Client: The target is 5-hydroxyisourate hydrolase from Pezizales fungi. The site is a set of strands and loops with both hydrophobic and charged side chains.

Target sequence: MSTPTPAPKPAVTCHVLNTATGKPAPGIPCTLSRFLKLDDGTPSSSSFEVARALTNDDGRVAQWETRQKGAAGRLVVEEGFTYKIRFETWEYFGGETFFPYVEVVFTVKDAAQHYHIPLLLAPYSYTTYRGS

Starting minibinder, 82 residues: SEKMLRDREAYMSSLTSSVFQESKSMPEEKFEKFVKKLIAALEEIIGNFAEKVGDEELTEKLKAKAKELLESLKAKYKAAQQ

This is the structural model for those sequences.
Amino acid sequence: MSTPTPAPKPAVTCHVLNTATGKPAPGIPCTLSRFLKLDDGTPSSSSFEVARALTNDDGRVAQWETRQKGAAGRLVVEEGFTYKIRFETWEYFGGETFFPYVEVVFTVKDAAQHYHIPLLLAPYSYTTYRGS
Amino acid sequence: SEKMLRDREAYMSSLTSSVFQESKSMPEEKFEKFVKKLIAALEEIIGNFAEKVGDEELTEKLKAKAKELLESLKAKYKAAQQ
């Protein structure tokens, strides 16, 4: 009662670390998109944007600007759907990179779980995995 | 708000074009089911725009664009079957 309840984490978060410097990568525009789902339950190749963010000073997206109807600023993920995060990496490196952007595609099989997507990013390599 | 309208129109156009490319070889029954999924996505985009912008005239323009895109998609599909 005496302490405010922290806002819940969004279902999807990410963290970008610049491995060439060992530091977080702030100010990277990120978009989260949802693929349509075909009748057989597999993802279509068609997707539309559901949220946007910039990585903060810690290189993280902790909250999204949603583009979902009725969301009231809260990101909602749908069980059984495929999503992608697009990281706009070109401008961050001043054009001195192999990657115009990075996209990470992942599935949400259990909408009650949290999905954290780290991106270990350098000008000519990246690594991603499902974090915690 | 005009910038947001153009942004949303571009996203709807891109999504609809992608759906056409994927669906043009589908049997009609599958195409119709896929179009229903597209309609739901377009309604989500329009609903978010209406909530953020709160301008009825601009929202009606976006709805009109969605209707135009859907009509064009269905016409293109029909032409591709001949």

How do they meet?

Consultant: Every structure and outcome here is a computational prediction, and none is an experimental measurement. Binder helix 1 runs along target Ser44 to Glu49 and reaches Arg52 and Arg67. Helix 2 meets target Arg34, Leu36, Leu38, Asp39, Phe48 and the loop around Gln68.

Client: Take Glu44Asn with Glu51Leu, in helix 2. Binder Glu44 forms a salt bridge with target Arg34 and rests on Phe48, while Glu51 lies against target Lys69 and hydrogen-bonds to the Gly70 backbone.

Consultant: This variant ranks far worse, so the starting design remains the running best. No reliable bound arrangement emerges. Removing acidic groups beside positive target residues is a plausible cause, though either substitution could be responsible.

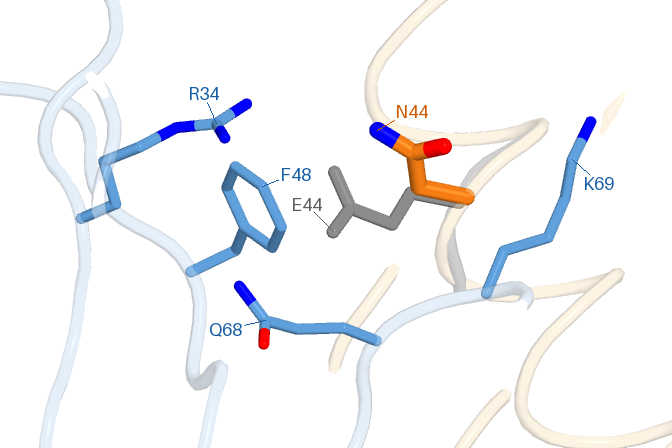
Glu44Asn overlaid on the earlier pose near target Arg34 and Phe48, with the old side chain gray, the new one orange and target residues blue. In every panel, a dashed line is a polar contact in that particular model; the text counts only contacts that most of the models share.

Client: What about Arg8Tyr with Glu51Asp? Binder Arg8, in helix 1, lies against target Arg67, and Glu51 meets target Lys69 and Gly70.

Consultant: The pair comes out ahead in the prediction and becomes the running best. Tyr8 only grazes target Arg67, while Asp51 stays against Lys69 without the Gly70 bond. Binder Asn48 shifts its hydrogen bonding along that loop, and Asp7 loses its salt bridge to target Arg52. Relief of repulsion between the arginines may explain the gain, but neither substitution is isolated.

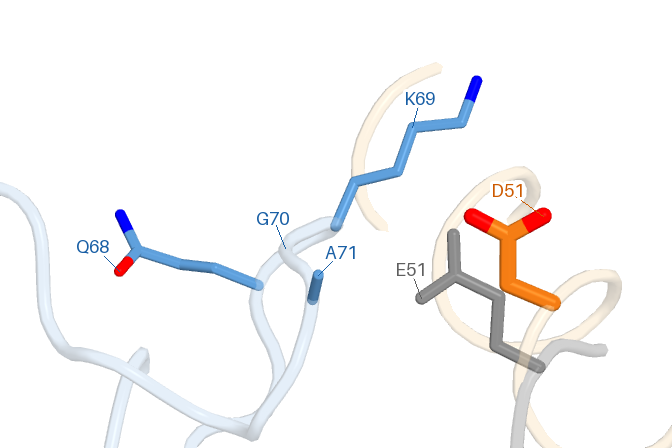
Glu51Asp beside target Gln68, Lys69 and Gly70.

Client: And Tyr11Asn? That helix 1 tyrosine rests against target Glu49 and Arg67.

Consultant: It is favored by the calculation and carried forward. Asn11 hydrogen-bonds to the backbone of target Glu49. Binder Asp7 regains target Arg52, and binder Leu15 recovers a contact with target Leu36. A short amide probably suits this strand's exposed backbone better than a bulky ring does.

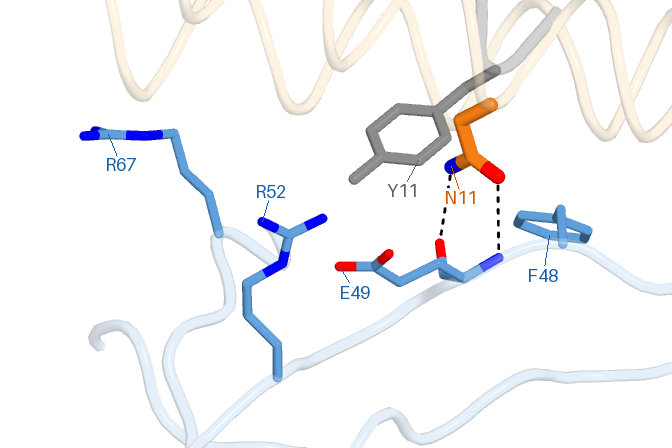
Tyr11Asn among target Glu49, Arg52 and Arg67.

Client: How does Ala41Val with Asp51Glu fare? Binder Ala41, in helix 2, touches target Phe48, and Asp51 now has no consistent partner.

Consultant: It ranks about the same, and the running best stands. Val41 reaches target Leu36 as well as Phe48, and Glu51 engages target Lys69 and the Gly70 backbone. Binder Glu44 slips off Phe48, however, so gains and losses may cancel.

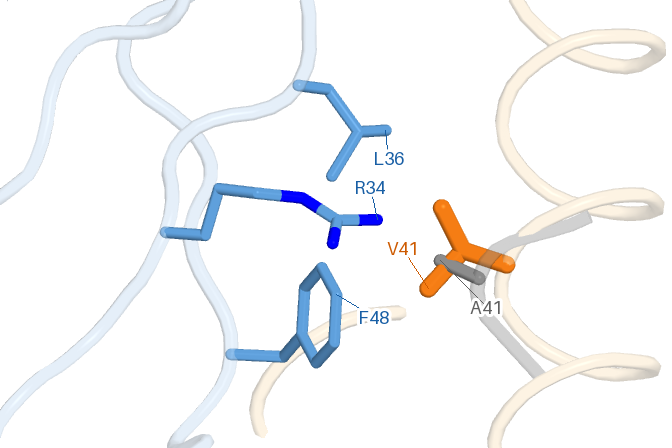
Ala41Val near target Arg34, Leu36 and Phe48.

Client: Consider Leu15Ile with Ser18Ile, in helix 1. Leu15 nestles among target Leu36, Ser46, Ser47 and Phe48, and Ser18 hydrogen-bonds to target Ser46.

Consultant: The calculation strongly disfavors them, and neither is kept. The binder cannot be placed with confidence. Isoleucine branches close to the backbone, so it may crowd the target at either position.

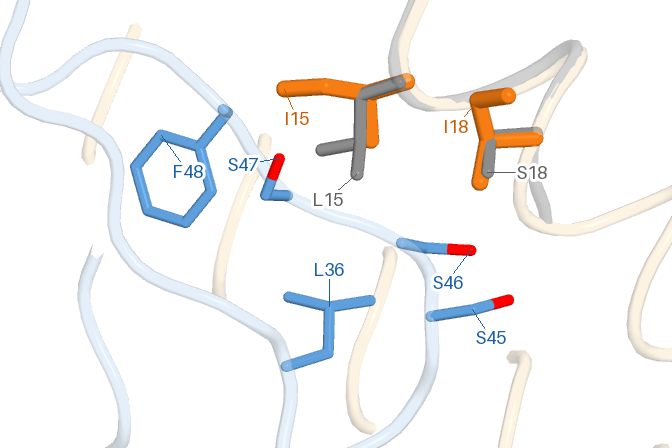
Leu15Ile and Ser18Ile overlaid on the earlier pose, with target Leu36, Ser46 and Phe48.

Client: What of Glu22Gln with Ile45Tyr? Glu22, in helix 1, hydrogen-bonds to target Ser44, Ser45 and Ser46. Ile45, in helix 2, leans on target Phe48.

Consultant: That variant comes out far behind and is dropped, with no dependable pose to inspect. Neutral glutamine may accept the serines' hydrogen bonds less well, or tyrosine may be too large beside Phe48.

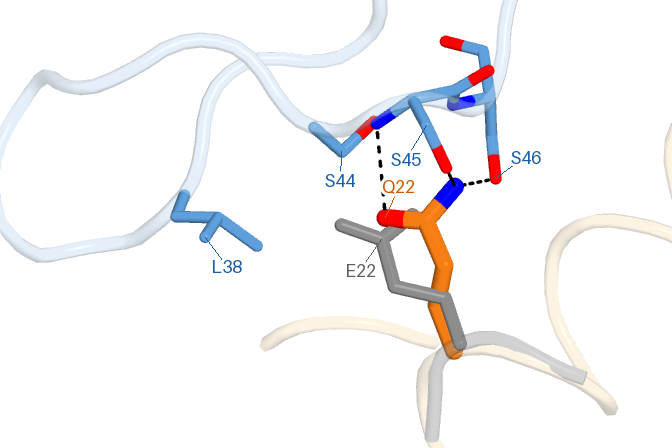
Glu22Gln beside target Ser44, Ser45 and Ser46.

Client: And Glu22His alone, replacing the glutamate at that same serine loop?

Consultant: It is predicted to destabilize the complex greatly, so Glu22 stays. Again the binder's placement is uncertain, but here the loss belongs to position 22. A histidine ring probably cannot replace a carboxylate that accepts bonds from hydroxyls and backbone together.

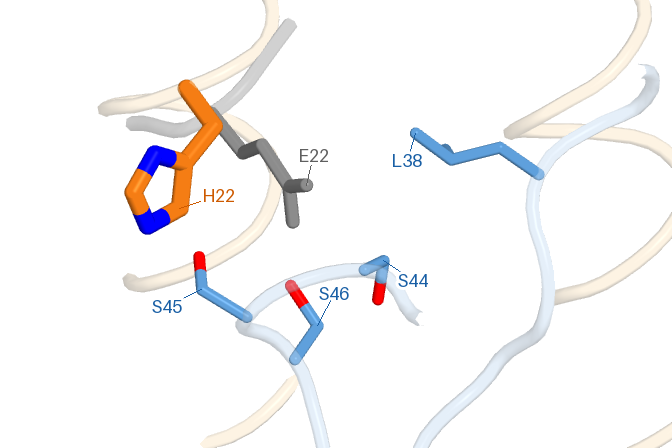
Glu22His overlaid on the earlier pose, near target Leu38 and Ser44 to Ser46.

Client: What does Lys37Phe do? This binder lysine, in helix 2, only brushes target Leu36 and the target's own Lys37.

Consultant: It ranks far worse and is set aside. The phenylalanine settles against target Lys37, and the contacts do not explain the loss.

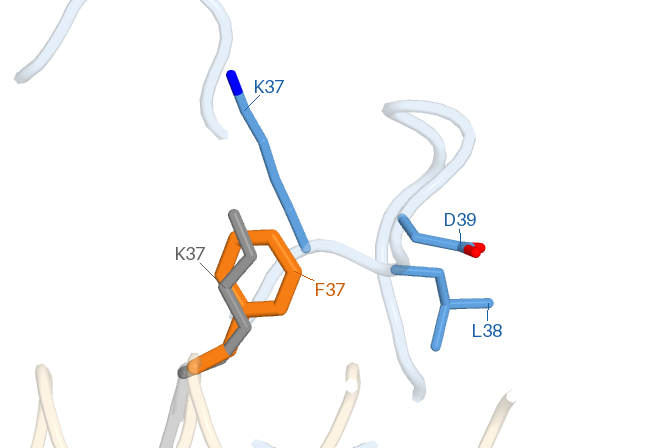
Binder Lys37Phe beside target Lys37, Leu38 and Asp39.

Client: How about Ser18Thr with Val19Asn? Both helix 1 residues make backbone hydrogen bonds with target Ser46, and Ser18 adds side-chain contact.

Consultant: The prediction puts this far behind the running best, which is unchanged. Asn19 hydrogen-bonds to target Ser46, but Thr18 hardly reaches the loop. Binder Glu22 loses its bonds to Ser46, and binder Phe34 leaves target Ser44. Together the substitutions seem to disturb their neighbors' fit.

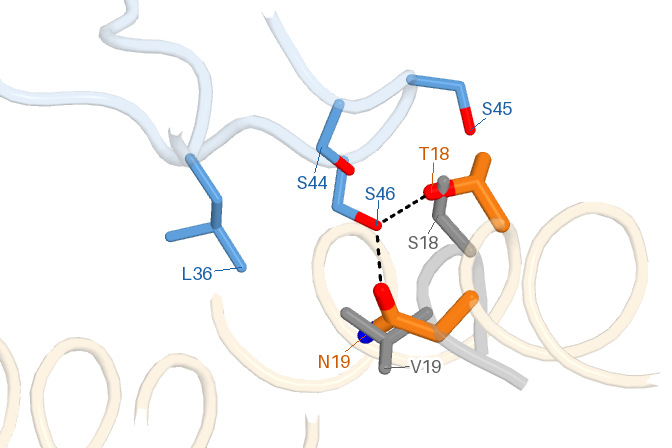
Ser18Thr and Val19Asn facing target Ser44, Ser45 and Ser46.

Client: And Lys52Leu? That helix 2 lysine currently forms a salt bridge with target Glu65.

Consultant: The ranking is essentially unchanged, and Lys52 is retained. Leucine gives up the bridge and only skims target Thr66 and Arg67. The bridge apparently contributes little, as is common for charge pairs exposed to water.

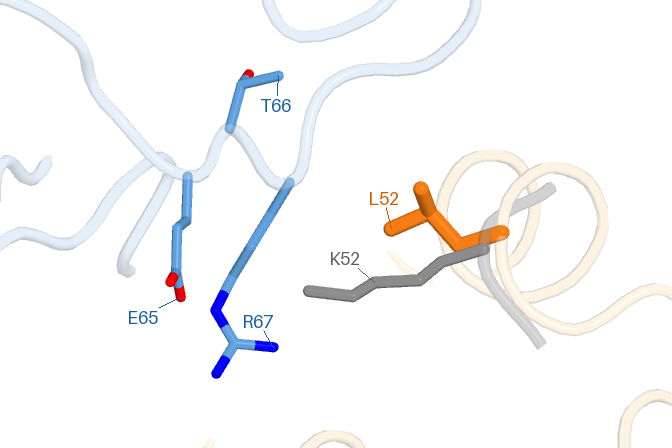
Lys52Leu near target Glu65, Thr66 and Arg67.

Client: Suppose Leu15Val accompanies Val19Asn. Binder Leu15 spans target Leu36 and Ser46 to Phe48, and Val19 has its backbone bond to Ser46.

Consultant: The combination is strongly disfavored and goes no further. Val15 retains most of leucine's partners and Asn19 bonds to target Ser46, but binder Glu22 loses its packing against Ser45 and its bond to the Ser46 backbone. Both variants containing Asn19 disturb Glu22, which casts suspicion on that substitution without isolating it.

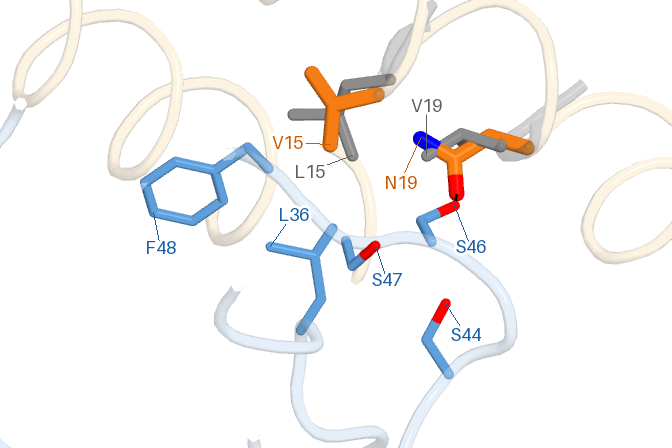
Leu15Val and Val19Asn with target Leu36, Ser46 and Phe48.

Client: What about Lys3Glu with Ser18Gly, in helix 1? Lys3 has no lasting target contact, while Ser18 touches and hydrogen-bonds to target Ser46.

Consultant: This variant ranks better, and both substitutions join the running best. Glu3 also lacks a steady partner, Gly18 keeps just the backbone bond to Ser46, and binder Asn11 gains contact with target Arg67. Glycine may ease a close approach to the loop, or Glu3 may complement the site's positive charge from a distance. Their shares cannot be separated.

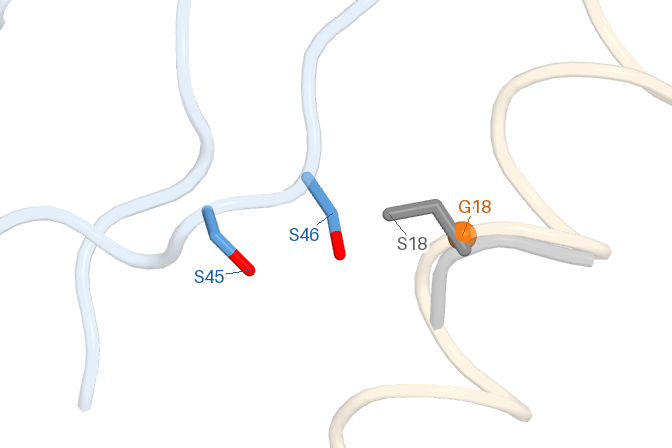
Ser18Gly beside target Ser45 and Ser46.

Client: Take Phe34His with Lys37Glu, in helix 2. Phe34 sits against target Leu36, Leu38 and Ser44, and binder Lys37 lightly touches the target from Leu36 to Asp39.

Consultant: They come out behind and are not adopted. His34 keeps the leucine contacts and hydrogen-bonds to target Ser44, while Glu37 stays peripheral. Binder Glu22 loses its bond to the target Ser46 backbone. A polar ring may suit the leucines less well, though the charge reversal could also matter.

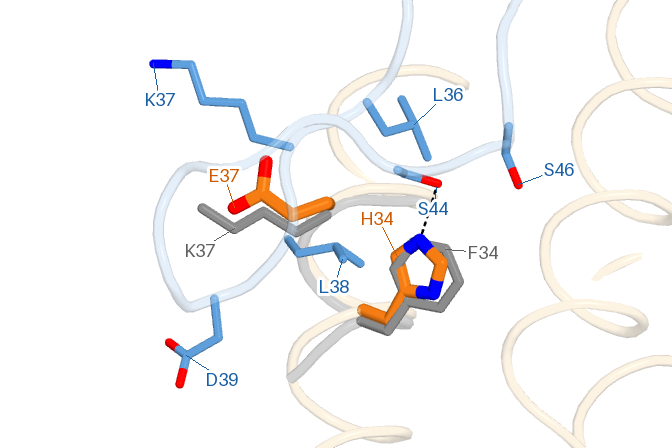
Phe34His and Lys37Glu near target Leu36, Leu38, Asp39 and Ser44.

Client: And Leu15Tyr alone, where the binder's leucine meets target Leu36, Ser46, Ser47 and Phe48?

Consultant: A large destabilization is predicted, so Leu15 remains. No convincing complex forms in the model. The space probably fits leucine too closely to admit a long aromatic side chain with a hydroxyl.

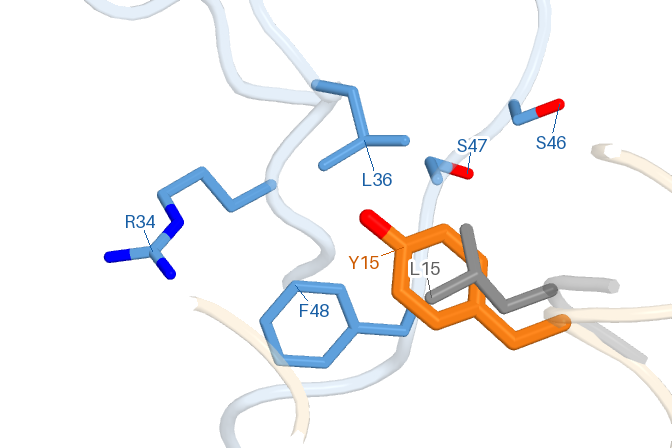
Leu15Tyr overlaid on the earlier pose, among target Leu36, Ser47 and Phe48.

Client: What happens with Ala41Gln? The binder's alanine rests its methyl group on target Phe48.

Consultant: It falls far behind in the prediction, and alanine is kept. There is no trustworthy pose. Since valine is tolerated here in an earlier pair, the likely trouble is glutamine's length and polarity against a hydrophobic patch.

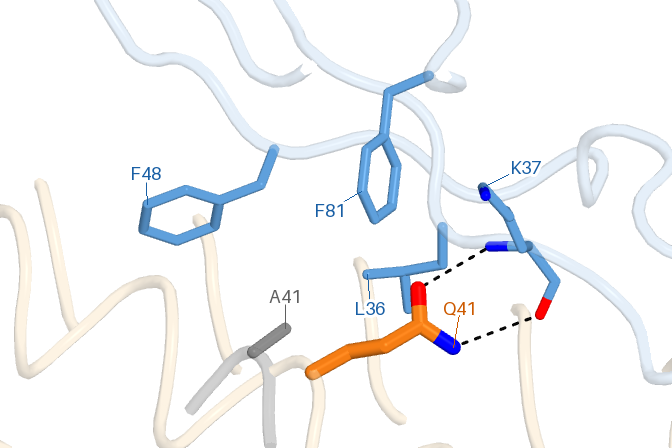
Ala41Gln near target Leu36, Phe48 and Phe81.

Client: How about Glu22Asp with Glu44Arg? Binder Glu22 bonds to the target's serine loop, and Glu44 pairs with target Arg34 while touching Phe48.

Consultant: This ranks far worse, leaving the running best in place. Asp22 preserves the serine contacts. Arg44 still touches Phe48 and finds target Glu78, but brings positive charge next to Arg34. Target Asp39 also switches its salt bridge from binder Lys33 to binder Lys37. Repulsion from Arg34 is a likely cost, although the shorter aspartate may contribute.

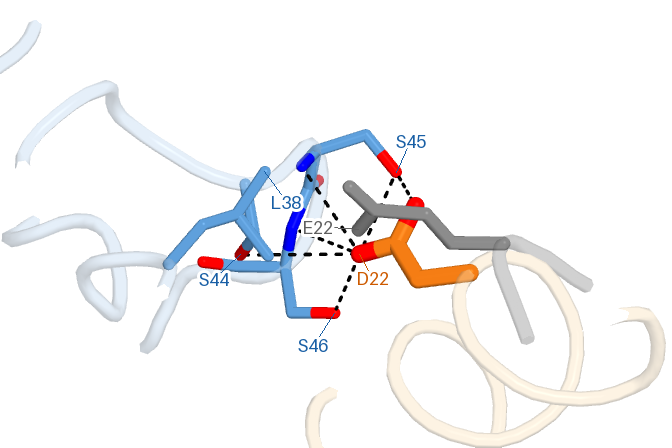
Glu22Asp facing target Ser44, Ser45 and Ser46.

Client: And Ala41Val with Lys52Glu? Binder Ala41 touches target Phe48, and Lys52 now lies along target Arg67 and bonds to the Gln68 backbone.

Consultant: The calculation disfavors the pair, and it is not kept. Val41 again adds target Leu36, Glu52 makes only glancing contact with target Thr66 and Lys69, and binder Asn11 loses target Arg67. The earlier Val41 variant ranks level, so lost contact with this loop through Lys52Glu is the likelier cause, though unproven.

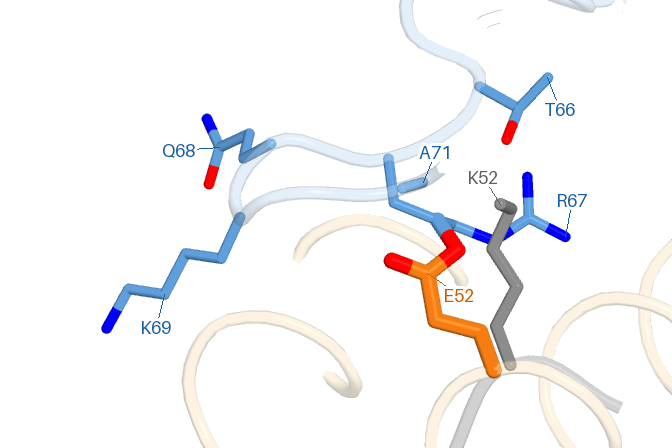
Lys52Glu beside the target loop from Thr66 to Lys69.

Client: Which design is best overall?

Consultant: The one carrying Lys3Glu, Arg8Tyr, Tyr11Asn, Ser18Gly and Glu51Asp. It ranks far better than the start, with a confidently predicted interface. In that model, binder Tyr8 and Asp51 also hydrogen-bond to the backbones of target Arg67 and Gly70, respectively.

Final sequence: SEEMLRDYEANMSSLTSGVFQESKSMPEEKFEKFVKKLIAALEEIIGNFADKVGDEELTEKLKAKAKELLESLKAKYKAAQQ

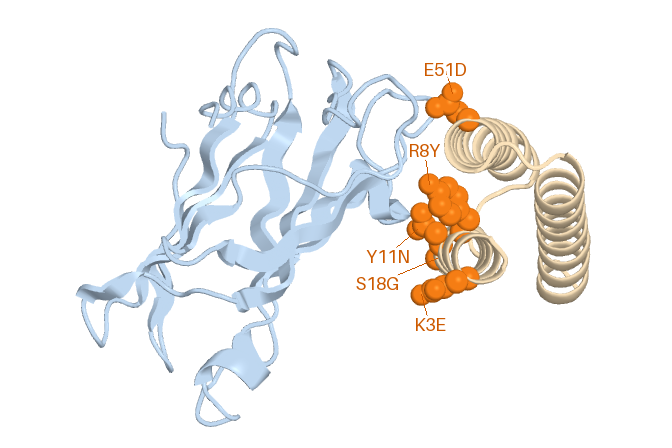
The whole final complex, with the target pale blue, the binder pale orange and side chains that differ from the start as orange spheres.

Client: So what does this target want from a binder?

Consultant: The predictions favor a closely fitted hydrophobic center, with binder Leu15, Phe34, a small nonpolar residue at 41 and Ile45 covering target Leu36, Leu38 and Phe48. Beside it, they favor Glu22 at the target's serine loop, supported by backbone bonds from Val19 and a very small residue at 18.

Around that center, they favor Asn11 against the target Glu49 backbone, an uncharged residue at 8, and acids facing positive target residues: Asp7 by Arg52 and Arg67, Glu44 by Arg34, and Asp51 by Lys69.

The clearest things to avoid, from single substitutions, are tyrosine at binder position 15, histidine at 22, phenylalanine at 37 and glutamine at 41. Paired substitutions add less certain warnings against branching near the backbone at 15 or 18, asparagine at 19, a polar ring at 34 and losing the acid at 44.